# Side-chain changes in a minibinder against myosin heavy chain

The target was myosin heavy chain, skeletal muscle-like, from Clupeocephala.

Target sequence: MILINTKKKLEADLLQVQGEVDDTVQEARNAEEKAKKAITDAAMMAEELKKEQDTSAHLERMKKNMEVTVKDLQHRLDEAESLAMKGGKKQLQKLESRVYELESMFFLYGVWMAVD

Starting binder sequence: SPRKKPPLAFFELALAMIAEIAKELVDFLRFISGGKNEEAIEALEEELEEAIEENEEEIEEAEEQ

The predicted pose of the binder on its target:
């Protein structure tokens, strides 16, 4: 009979629609969990970025403090050279070379850190 | 920190070089002065030691993270 076949068709369609609803609900739950994880991961990354920024600022202060000390050493070496005898000037030239090496090291460090 | 990072190793090397130069400069000034001007030389020595100690503390602080 036509009515019996129509009822069977509607019952089958209802079961399929219920399955599709269940699948959609599960997909929505999965998406919510992915969104929660992404938010948590972003927060962790922001915290890590803040720590790296703080570390970078600390290293920059250390660089600047050491550069001040190196400049003072250079000034003192210049004064000592004006007072030195011939043999002492050779010793001061070695120290001046070490100061120039330090100055070069800090310059290259600054260039390297700017690229990163 | 279980191990030193490359930037800290750079600062440790630089500080060691500064300390060596500072010591040699002070020793040189004492040698050429013949024991004169000791107050001025000691003031310079203390100035350089304080600068070095300040940087040592900063490095140690960075290592303890």
């Amino acid at each position: 009979m036509i009515l019996i076949n129509t009822k069977k068709k509607l019952e089958a369609d209802l079961l399929q629609v219920q399955g599709e609803v269940d699948d959609t609900v599960q997909e929505a739950r999965n998406a919510e969990e992915k969104a929660k994880k992404a938010i948590t991961d972003a927060a962790m990354m922001a915290e890590e970025l803040k720590k790296e920024q703080d570390t970078s600022a600390h290293l920059e202060r250390m660089k600047k403090n050491m550069e001040v000390t190196v400049k003072d050493l250079q000034h003192r070496l210049d004064e000592a050279e004006s007072l030195a005898m011939k043999g002492g000037k050779k010793q001061l030239q070695k120290l001046e070379s070490r100061v120039y090496e330090l100055e070069s090291m800090f310059f290259l460090y600054g260039v390297w850190m700017a690229v990163d | 920190s279980p191990r030193k990072k490359p930037p800290l190793a750079f600062f440790e090397l630089a500080l060691a070089m500064i300390a060596e130069i500072a010591k040699e400069l002070v020793d040189f000034l004492r040698f050429i002065s013949g024991g004169k001007n000791e107050e001025a030389i000691e003031a310079l020595e203390e100035e350089l030691e304080e600068a070095i100690e300040e940087n040592e503390e900063e490095i140690e602080e960075a290592e303890e993270q």

All structures and binding outcomes were computational predictions, and none was measured.

## The surface around target M62, R98 and M105

Variant 1 changed binder P to A at position 6 and E to N at position 58, was predicted to improve binding, and became the running best. Neither residue at position 6 held a steady contact, and N58 only grazed target M62, against which E58 had packed. Binder K4 gained target T55, but the contacts did not clearly explain the improvement.

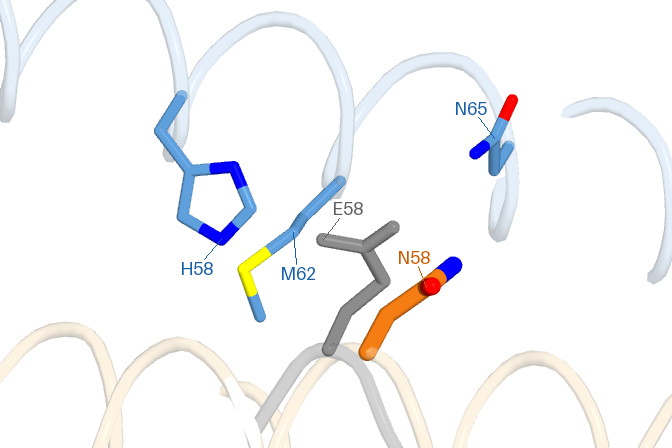
E to N at position 58 near target H58, M62 and N65, with the old side chain gray, the new one orange and target residues blue. These views use one predicted model apiece and draw its polar contacts as dashes; only those that persist from model to model count as bonds in the text.

Variant 2, M to I at position 17 and E to W at position 20, was predicted to be harmless but was not kept. Binder I17 still met target L102 and M105. Binder W20 traded a salt bridge with target R98 for packing against L95 and R98, perhaps an even exchange.

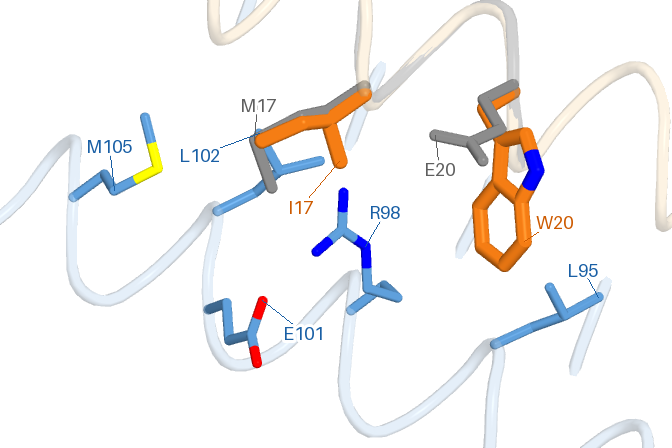
M to I at position 17 and E to W at position 20, near target L95, R98, L102 and M105.

For variant 3, F to Q at position 10 and A to L at position 51, the predicted effect was strongly negative. Binder F10 had covered target M105, F106 and Y109, a hydrophobic patch probably ill suited to polar glutamine. The variant could not be placed reliably, leaving its contacts unknown.

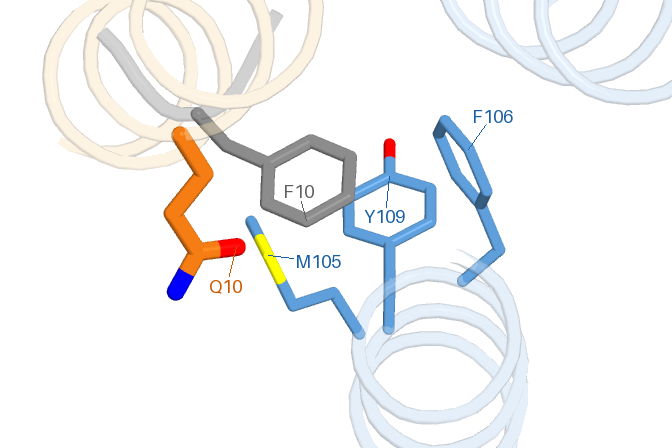
F to Q at position 10, near target M105, F106 and Y109.

Variant 4, L to I at position 8 and L to V at position 13, had a neutral predicted effect and was set aside. Position 8 lost a marginal contact with target M62, and the shorter V13 scarcely reached target M105, suggesting that neither contact mattered much.

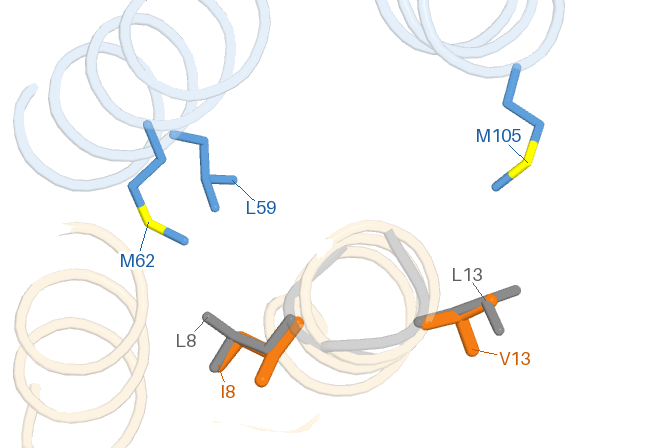
L to I at position 8 and L to V at position 13, near target L59, M62 and M105.

## The surface around target L73 and L95

Variant 5, L to Y at position 25 and A to H at position 62, was expected to hurt. Binder Y25 retained target R76 and L77, and binder H62 added a backbone hydrogen bond to target H58. However, binder I21 and L29 lost target L73 and A80, respectively, possibly displaced by the bulkier tyrosine.

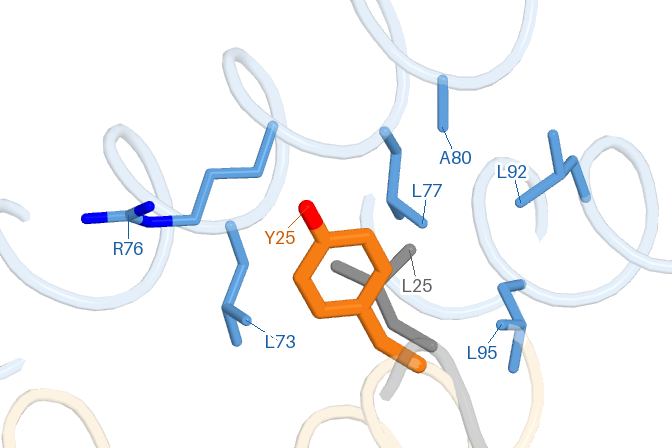
L to Y at position 25, near target L73, R76, L77 and A80.

Variant 6 paired F to Q at position 10 with L to F at position 48 and was predicted to impair binding. Binder F48 reached beyond target L73 to D72 and R76, but Q10 only brushed target M105 and Y109. Losing the aromatic packing at position 10 was the likelier cause.

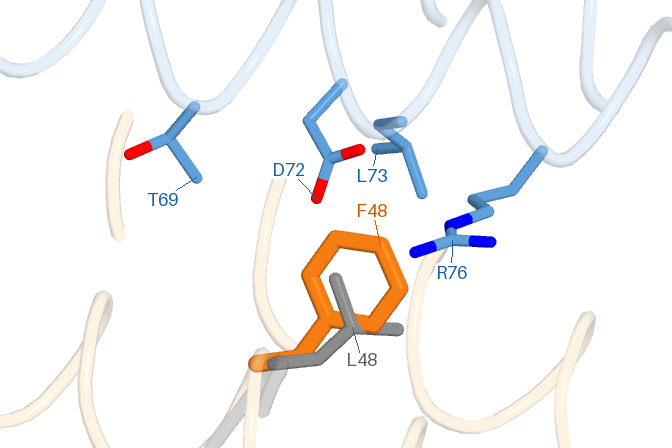
L to F at position 48, near target D72, L73 and R76.

The predicted effect of variant 7, I to V at position 21 and L to F at position 25, was negative. The smaller V21 gave up target L73, L95 and V99, keeping only R98. Binder F25 added target A80, L92 and L95, apparently without compensating.

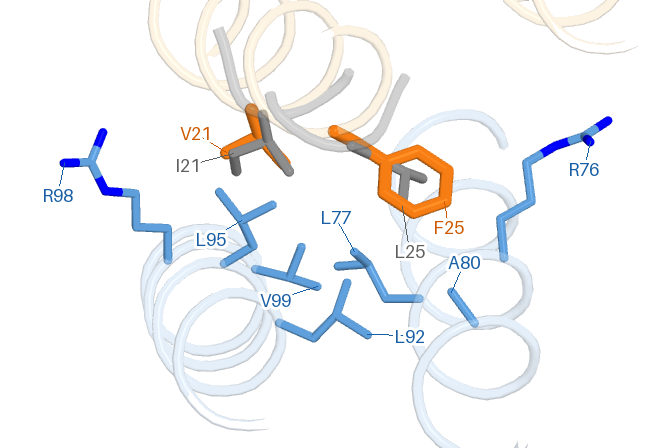
I to V at position 21 and L to F at position 25, near target A80, L92, L95, R98 and V99.

Variant 8 combined R to W at position 3, I to A at position 21, I to T at position 32 and N to L at position 55, and was predicted to be very harmful. No dependable binding arrangement emerged. Alanine probably could not fill the hydrophobic site of binder I21, and leucine could not reproduce the hydrogen bond from binder N55 to target T69.

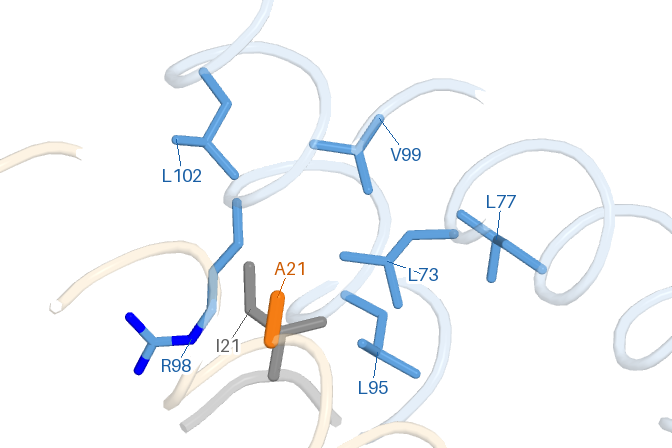
I to A at position 21, near target L73, L95, R98 and V99.

## The surface around target M66, R76 and Y109

Variant 9, F to R at position 11 and I to L at position 18, was expected to hurt greatly. Binder F11 had sat among target L59, M62, K63, M66, F106 and Y109, while binder I18 met target V70 and L102. The new complex was too uncertain to interpret, but a positive charge probably suited the largely nonpolar F11 site poorly.

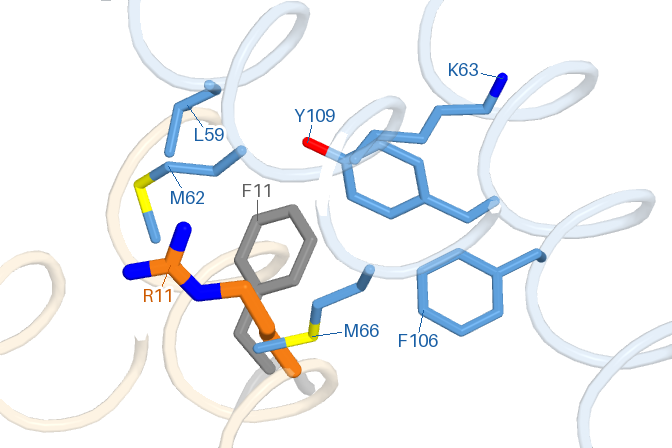
F to R at position 11, laid onto the earlier design's pose, near target M62, K63, M66 and F106.

Variant 10 introduced L to K at position 44, E to Q at position 47, A to S at position 51 and N to E at position 55, with a negative predicted effect. Binder K44 gained a salt bridge to target E79, while Q47 replaced one to target R76 with a hydrogen bond. Position 55 lost its hydrogen bond to target T69. No single change could be blamed.

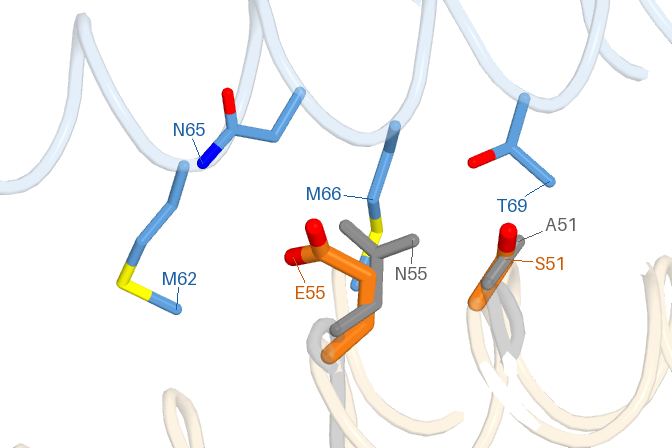
A to S at position 51 and N to E at position 55, near target N65, M66 and T69.

Variant 11, P to V at position 7 and L to F at position 48, was predicted to be helpful and became the running best. Binder V7 kept target L59 and Y109 and added W112, while binder F48 spanned target L73 and R76. Either extension of the packing could have helped, and the result pointed further to Q10 as the liability in variant 6.

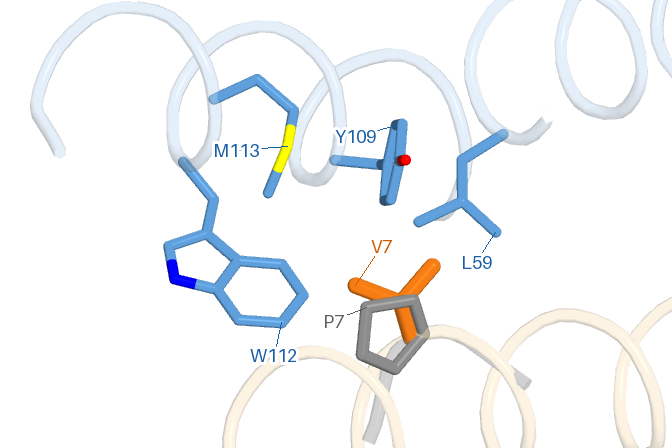
P to V at position 7, near target L59, Y109 and W112.

Variant 12, E to Q at position 20 and A to F at position 51, was expected neither to help nor to hurt and was not retained. Binder F51 settled against target N65, M66 and T69, but Q20 lost the salt bridge to target R98 and binder F11 lost target F106. Gains and losses may have cancelled.

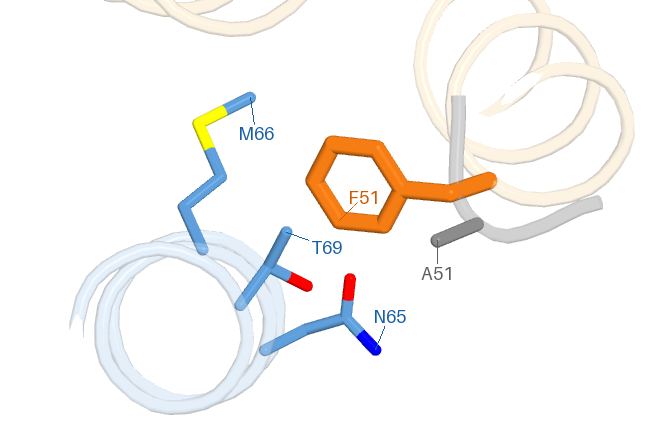
A to F at position 51, near target N65, M66 and T69.

Variant 13, F to P at position 11 and I to L at position 59, was predicted to impair binding severely. Both positions lost target M66, and position 11 also lost target K63 and F106. Proline probably left the site underfilled and may have strained the binder's first helix.

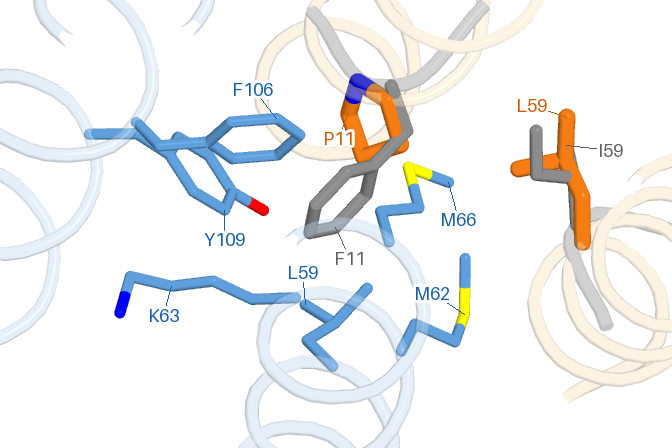
F to P at position 11 and I to L at position 59, near target M62, K63, M66 and F106.

Variant 14 changed F to Y at position 10, F to V at position 11, and F to M at positions 28 and 48, and the predicted effect was strongly negative. Its placement was unreliable. The replaced rings had packed along the interface, F28 against target A84, G88, Q91 and L92, so the damage may have been cumulative.

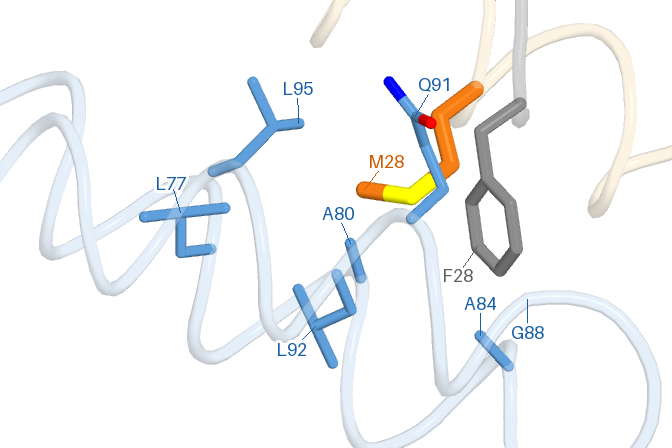
F to M at position 28, near target A84, G88, Q91 and L92.

Variant 15, F to Y at position 11 and L to F at position 25, was predicted to be very harmful. Binder Y11 formed hydrogen bonds with target Y109 and the L59 backbone but lost target F106. With F25 present, binder L29 again lost target A80. The cost of burying a hydroxyl, crowding at position 25, or both may have outweighed the new bonds.

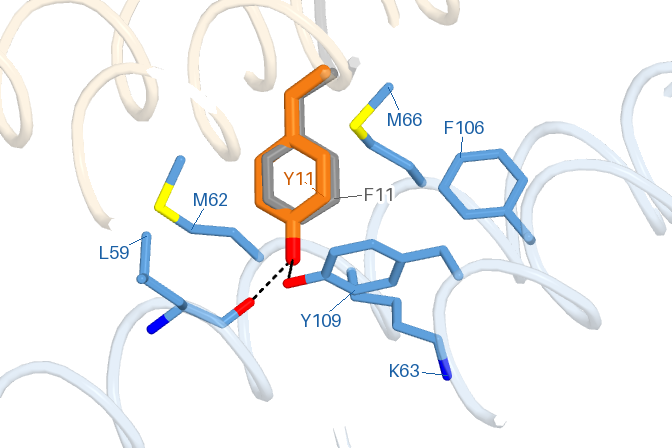
F to Y at position 11, near target L59, F106 and Y109.

## The end of the interface near target W112

Variant 16 carried R to K at position 3, V to S at position 7, K to R at position 23 and A to E at position 40. It was expected to help and became the running best. Binder K3 kept the salt bridge to target D116, adding packing against W112 and a hydrogen bond to the M113 backbone. Binder S7 hydrogen-bonded to target Y109. These additions plausibly contributed, since positions 23 and 40 made no lasting target contact.

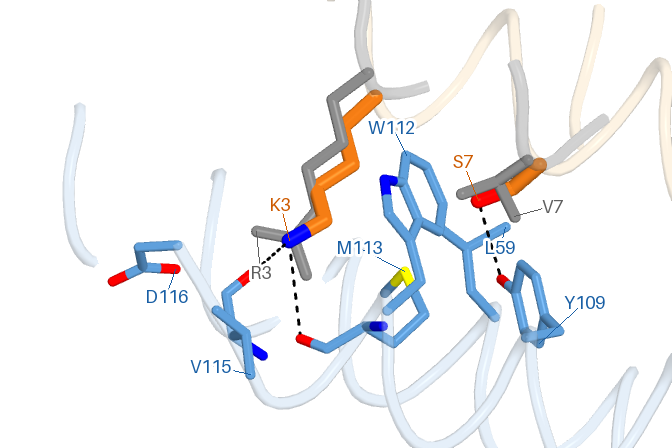
R to K at position 3 and V to S at position 7, near target Y109, W112, M113 and D116.

For variant 17, S to I at position 7 and I to T at position 21, the predicted effect was negative. Binder I7 lost the hydrogen bond to target Y109 and took over target W112 and M113 from binder K3. The smaller, more polar T21 lost target R98 and V99. Either change could have been responsible.

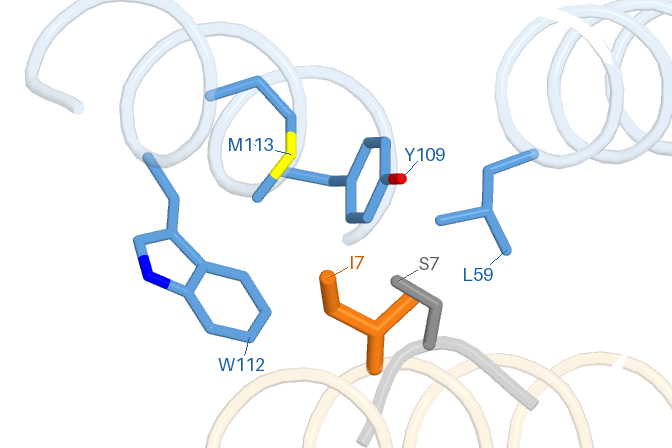
S to I at position 7, near target Y109, W112 and M113.

## The surface between target R76 and R98

Variant 18, E to A at position 20 and I to L at position 21, was predicted to impair binding. Binder A20 lost the salt bridge to target R98, whereas L21 kept the same partners. Because variants 2 and 12 had shed that bridge without net harm, leucine's different shape may have mattered, though the contacts did not settle this.

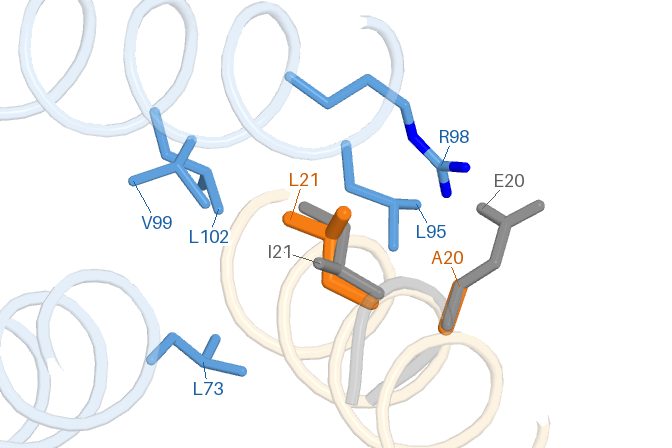
E to A at position 20 and I to L at position 21, near target L73, L95, R98 and V99.

Variant 19 brought together L to M at position 25, L to I at position 44, F to D at position 48 and I to N at position 59, and was expected to hurt badly. Binder M25 and N59 kept the earlier partners, while I44 hardly reached target R76. Binder D48 formed a salt bridge with target R76 but abandoned L73 and placed a negative charge beside target D72, probably a poor trade.

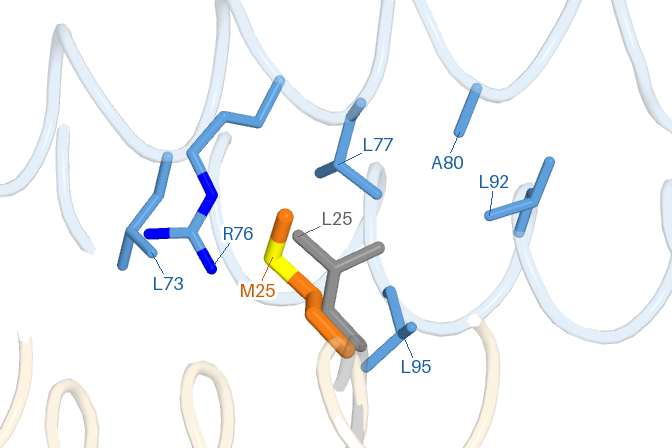
L to M at position 25, near target L73, R76 and L77.

## The interface as a whole

Variant 16 was the overall best and was predicted to bind far better than the starting design. It had accumulated binder K3, A6, S7, R23, E40, F48 and N58.

Final binder sequence: SPKKKASLAFFELALAMIAEIARELVDFLRFISGGKNEEEIEALEEEFEEAIEENEENIEEAEEQ

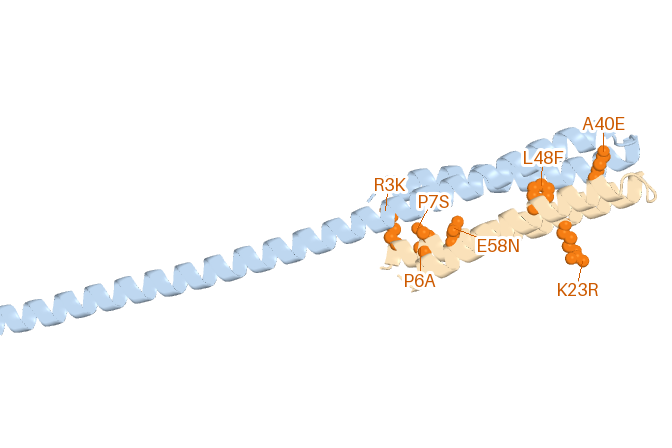
The final complex, with the target pale blue, the binder pale orange and side chains that differ from the start as orange spheres.

Because changes always came in groups, preferences at single positions remained inferences. The predictions favored a hydrophobic face on the binder's first helix: phenylalanines at positions 10 and 11 around target F106 and Y109, isoleucine at 21 between target L73, L95 and V99, and leucine at 25 against target R76 and L77. Binder F28 extended this face to target L92, and F48 on the second helix covered target L73 and R76. Near the binder's N terminus, the predictions favored lysine at 3 and serine at 7, making polar contacts with target D116, M113 and Y109. Binder positions 8, 13 and 17 tolerated other aliphatic residues.

The predictions disfavored replacing binder F10 or F11, even with tyrosine, shrinking or reshaping I21, placing an aromatic ring at 25, and putting an acid at 48. New hydrogen bonds or salt bridges did not rescue variants that disturbed this hydrophobic packing.